The binder covers a mostly helical surface of UreF, a bacterial urease accessory protein, where aromatic side chains lie among charged and polar ones, bordered by loops. The binder is a 63-residue minibinder whose third helix makes most of the contacts. All structures and effects on binding here are computed, not measured.

Target: MNESRAISSLRLWQLISPALPVGAYAYSQGLEYAVESHWVHDEKSASRWILGNLRHNFACLDLPILKRLIQAWNAGDGERIEYWNRYLLCSRETRELRGEDGQMGAALQRLLLELGLSKADRWSQAEVGFACMFALAASAWKIEEPEAARGYAWAWCENQVTAAIKLIPLGQSAGQRILFAASGAIVDAVSQSRKMADEDLGVLSTGLAIASSRHEMQYTRLFRS

Starting binder: MTVDEAVKEIIKVFRSSNDKEAQRKAEKIIDYFMTNDDLSDDEYDRLLFVASRFANRIRFVLR

Mutations always refer to the binder. Each trial modifies the running best, initially the starting design.

The first trial makes I30->L and N56->G, which are predicted not to alter the association with the target. Leucine keeps the contact with target W39. Glycine gives up the asparagine's hydrogen bonds to target E93 and the G30 backbone, suggesting these are dispensable.

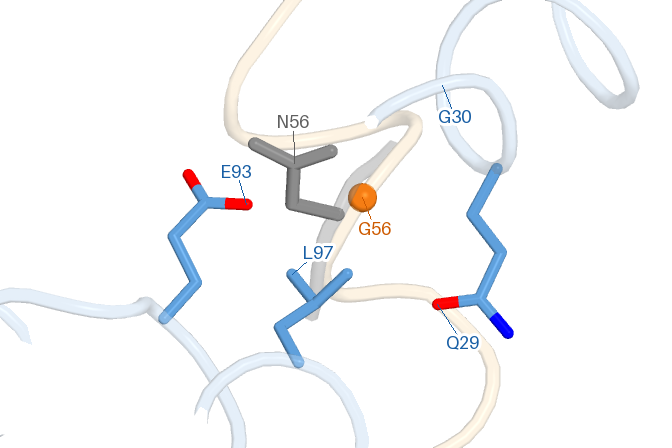
N56->G near target G30, E93 and L97, with the old side chain gray, the new one orange and target residues blue. These views use one predicted model apiece and draw its polar contacts as dashes; the text follows the consensus of the predictions, so the two can differ.

With I30->L and D31->E, the modelled complex is likely no different in strength from the running best. Leucine again rests against target W39, while the longer glutamate loses the aspartate's hydrogen bond to it at no evident cost.

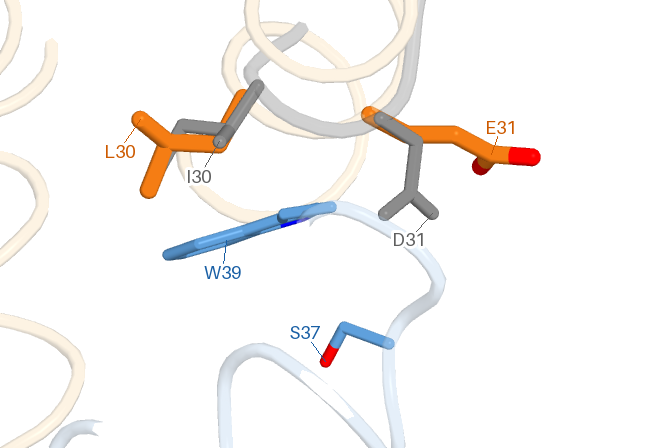
I30->L and D31->E near target S37 and W39.

R15->K with F49->A is not expected to move binding. Position 15 has little contact before or after. Alanine trades the ring's contact with target N57 for a backbone hydrogen bond to it and a contact with target S205, so a large side chain seems unnecessary.

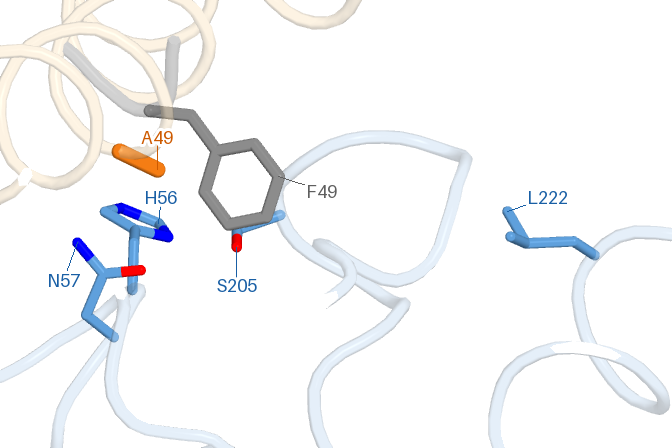
F49->A near target H56, N57 and S205.

The R57->K and F60->Y substitutions are neutral for predicted affinity. Either basic residue only grazes target E93 and T94. Tyrosine keeps the ring against target T94, E96 and L97 and adds hydrogen bonds to Q29 and E100, which may only repay the cost of displacing water.

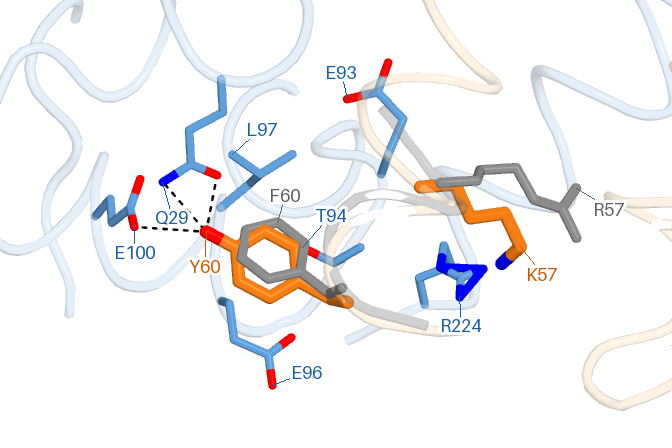
R57->K and F60->Y near target Q29, T94, E96, L97 and E100.

I58->M and R59->F strengthen the predicted association and become part of the running best. Methionine lies against target Y33, as isoleucine did. Position 59 exchanges salt bridges with target E32 and E100 for a ring against Q29, E32 and Y33. Covering this patch may be worth more than exposed ion pairs, though neither mutation is tested alone.

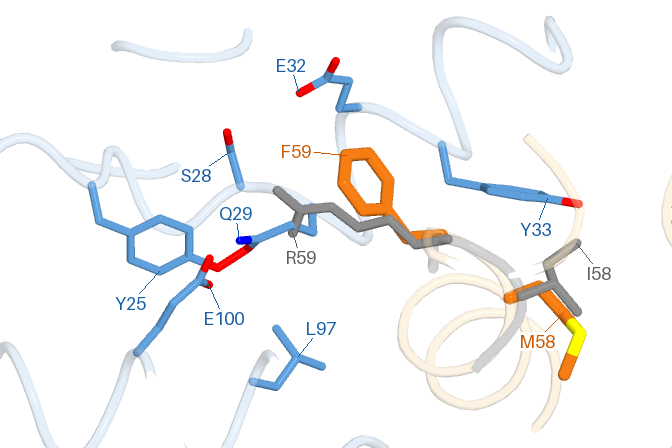
I58->M and R59->F near target Q29, E32, Y33 and E100.

With R53->N and L62->S, the modelled complex is likely about as tight as before. The short asparagine loses the arginine's hydrogen bond to target N57, salt bridge with E93 and contact with F223, and the contacts do not explain why this is tolerated. Position 62 only brushes target Y33 either way.

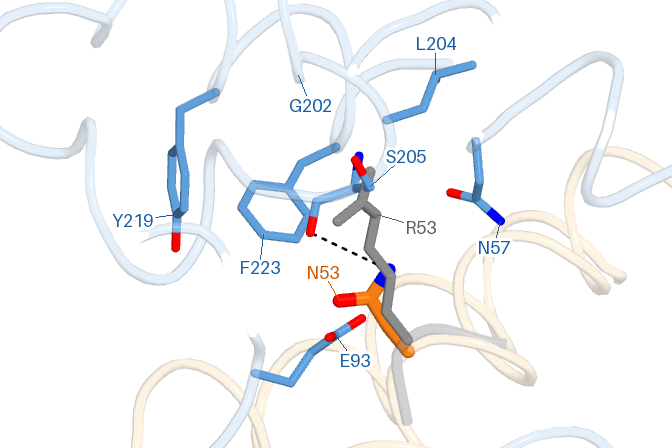
R53->N near target N57, E93 and F223.

D31->L with D41->E impairs predicted binding and is dropped. In helix 2, leucine replaces the hydrogen bond to target W39 with nonpolar contact to H38 and W39. At position 41, glutamate loses the salt bridge with target R48. Since the W39 hydrogen bond was lost harmlessly earlier, the salt bridge is the likelier cause, though the leucine may contribute.

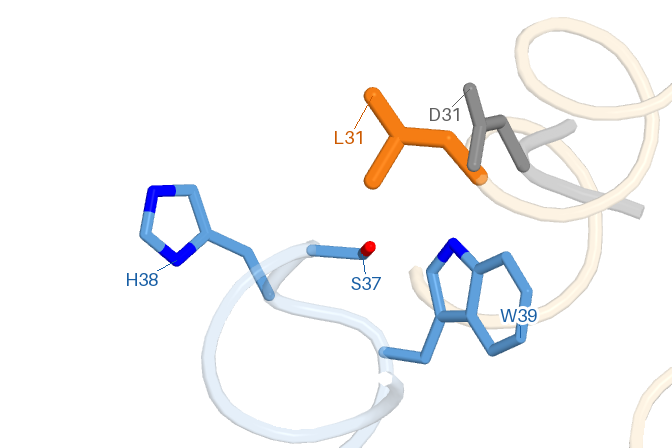
D31->L near target S37, H38 and W39.

The I30->L and N56->V substitutions leave predicted affinity about where it was. Leucine still meets target W39. Valine stays against target E93 and L97 without the asparagine's hydrogen bonds, again suggesting that they matter little.

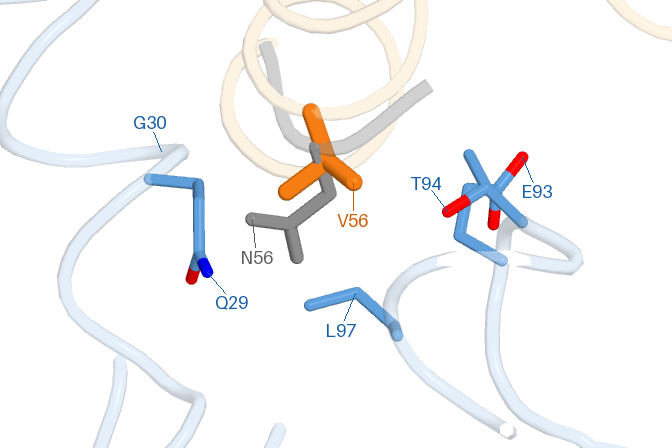
N56->V near target G30, E93 and L97.

Relative to the running best, V50->Y and R53->N do not alter the computed association. Valine hardly reaches target L204, and the larger tyrosine finds no lasting partner. Asparagine once more sheds the arginine's interactions with target N57, E93 and F223 without apparent penalty.

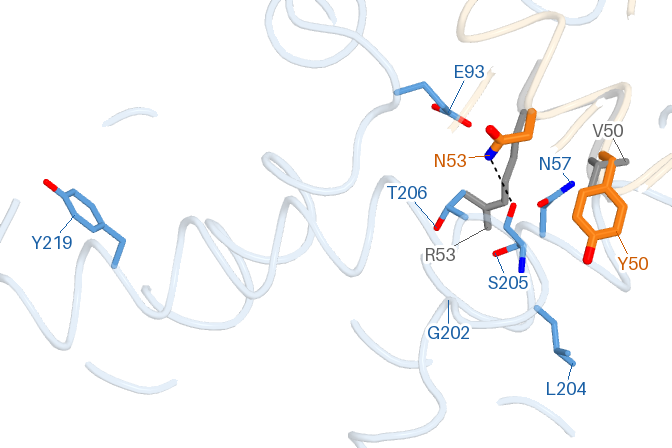
V50->Y and R53->N near target N57, E93 and L204.

With Y44->R and M58->I, the modelled complex is likely much looser, and the pair is discarded. Where tyrosine lay against target R48, arginine brings a like charge, and binder D41 loses its salt bridge to that residue. Isoleucine still touches target Y33, but binder F59 no longer does. Repulsion is a plausible main cause, although undoing M58 may add to it.

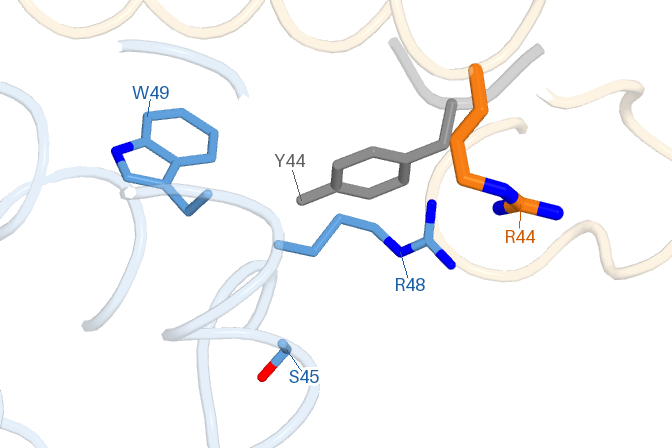
Y44->R near target S45, R48 and W49.

N56->T with L62->M is not expected to shift binding. Like valine, threonine keeps contact with target E93 and L97 while losing the hydrogen bonds. Methionine stays at the fringe of target Y33, as leucine did.

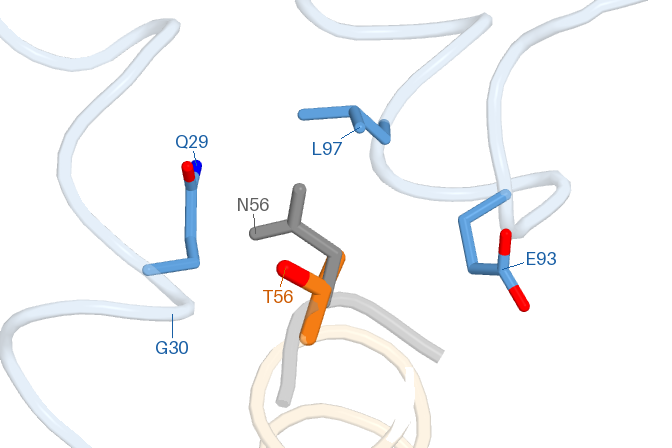
N56->T near target G30, E93 and L97.

The D45->N and F49->V substitutions enhance predicted affinity, and both are carried forward. Asparagine stays against target H56 but drops the aspartate's charge and hydrogen bond. Valine keeps the contacts with target H56 and L204 and releases N57, while binder R53 settles against target E93. A smaller, uncharged pair may seat the helix better, but the contacts give no clear explanation, and credit cannot be divided.

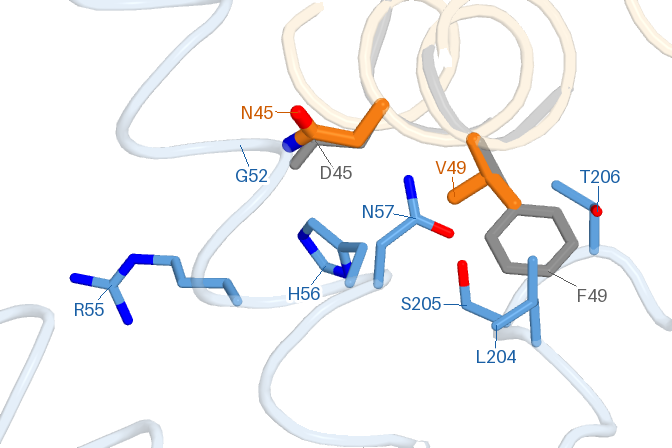
D45->N and F49->V near target H56, N57 and L204.

N56->D and F60->Y make no appreciable difference to the predicted association. Aspartate keeps the hydrogen bond to the target G30 backbone but loses the one to E93, which now forms a salt bridge with binder R57. Tyrosine again hydrogen-bonds to target Q29 and E100 without evident benefit.

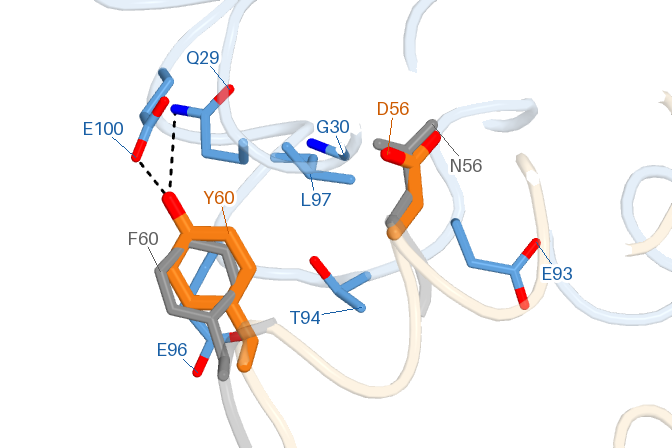
N56->D and F60->Y near target Q29, G30, E93 and E100.

With I11->R and F60->Y, the modelled complex is likely no tighter or looser. In helix 1, arginine preserves the isoleucine's contact with target L208, perhaps through its aliphatic stem. Tyrosine gains a hydrogen bond to target E100 and stays against E96 and L97, but leaves Q29 and T94.

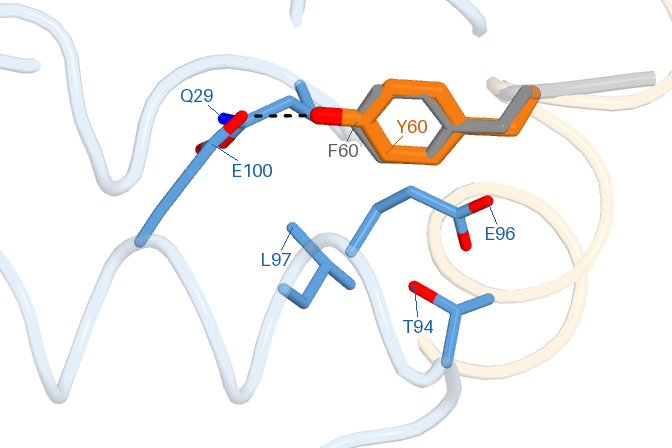
F60->Y near target Q29, E96, L97 and E100.

Y44->K with L48->I is predicted to impair binding and is not kept. Lysine, like arginine before it, puts a positive charge beside target R48, which supports repulsion as the cause. Isoleucine retains the leucine's contacts with target W49, G52 and N53 and adds R48, but its branching could also disturb the fit, as binder N45 loses touch with target H56.

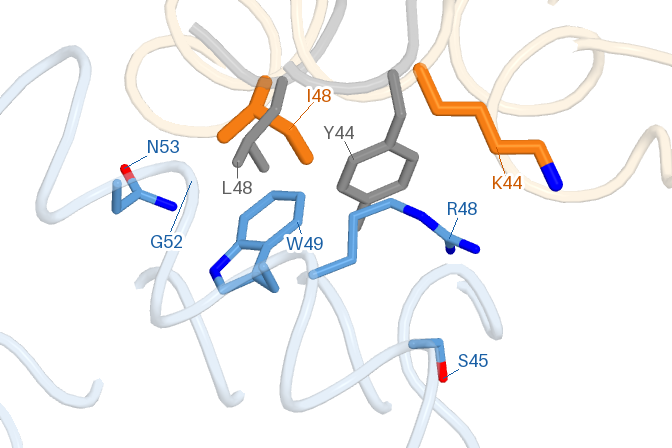
Y44->K and L48->I near target R48, W49, G52 and N53.

The D41->E and L48->R substitutions sharply reduce predicted affinity, so the running best stands. This time glutamate keeps the salt bridge with target R48, which points suspicion toward binder position 48. Arginine there keeps the leucine's contacts and adds hydrogen bonds to target N53, N57 and the G52 backbone, but these probably cannot repay burying a charge beside target W49. Glutamate is not cleared, since both designs carrying it fare worse.

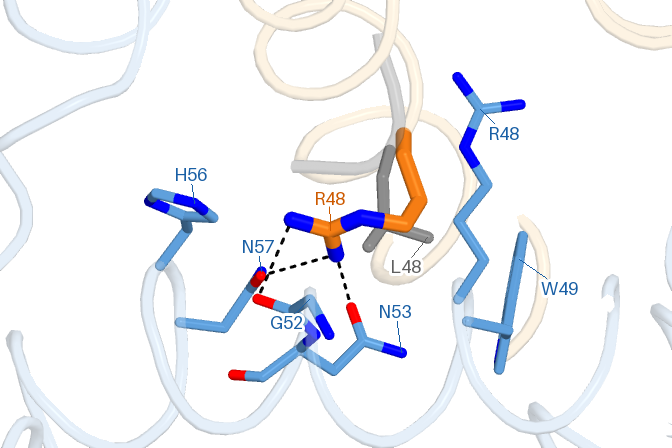
L48->R near target W49, G52, N53 and N57.

Relative to the running best, A55->V and R57->Q weaken the predicted association and are set aside. Glutamine remains as peripheral to target E93 and T94 as arginine. Valine adds target W39 to the alanine's contacts with G30 and Y33, but binder F54 loses target Y33 and W39, and binder S52 loses contact with target W49. The extra bulk may wedge the helix away, though the lost charge at 57 could also matter.

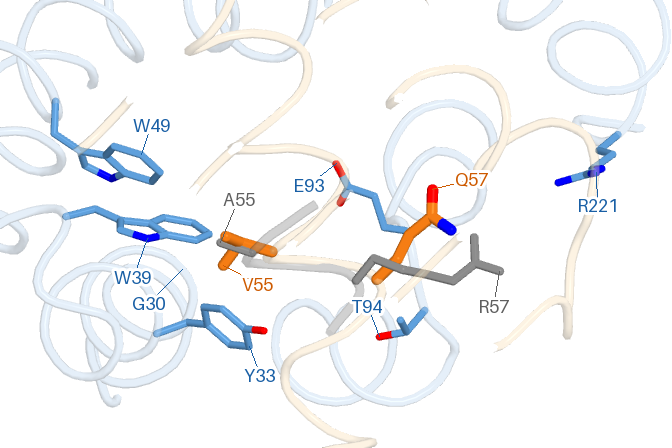
A55->V and R57->Q near target G30, Y33, W39 and E93.

The best design overall carries D45->N, F49->V, I58->M and R59->F. It is predicted to bind better than the start, with a confidently modelled interface.

Final binder: MTVDEAVKEIIKVFRSSNDKEAQRKAEKIIDYFMTNDDLSDDEYNRLLVVASRFANRMFFVLR

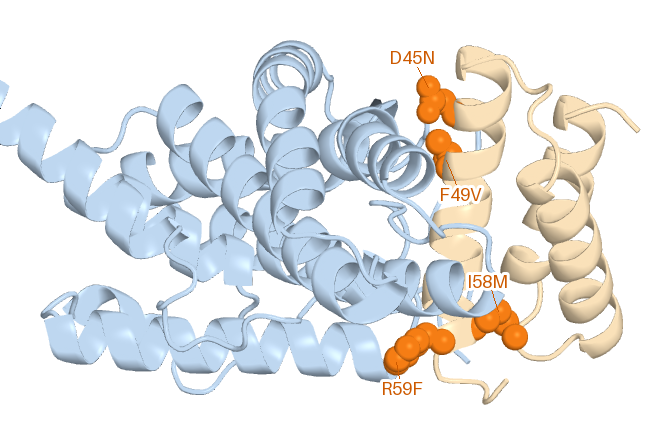
The whole final complex, with the target pale blue, the binder pale orange and side chains that differ from the start as orange spheres.

The predictions favor a helix lying close against target Y33, W39 and W49, supported by nonpolar binder residues I30 and M34. On that helix they favor leucine at 48, an aromatic ring at 54 and a small alanine at 55, opposite target G30. Target R48 is best matched by binder D41 and Y44. The predicted gains come in pairs: M58 and F59 over the patch around target Q29, E32 and Y33, and the compact, uncharged N45 and V49 beside target H56. Either phenylalanine or tyrosine at 60 covers target E96 and L97.

Binder positions 53, 56 and 62 appear tolerant, and extra hydrogen bonds alone bring no predicted gain. As inferred from paired mutations, the changes to avoid are positive charge at 44 or 48, more bulk at 55, and probably a longer acid at 41.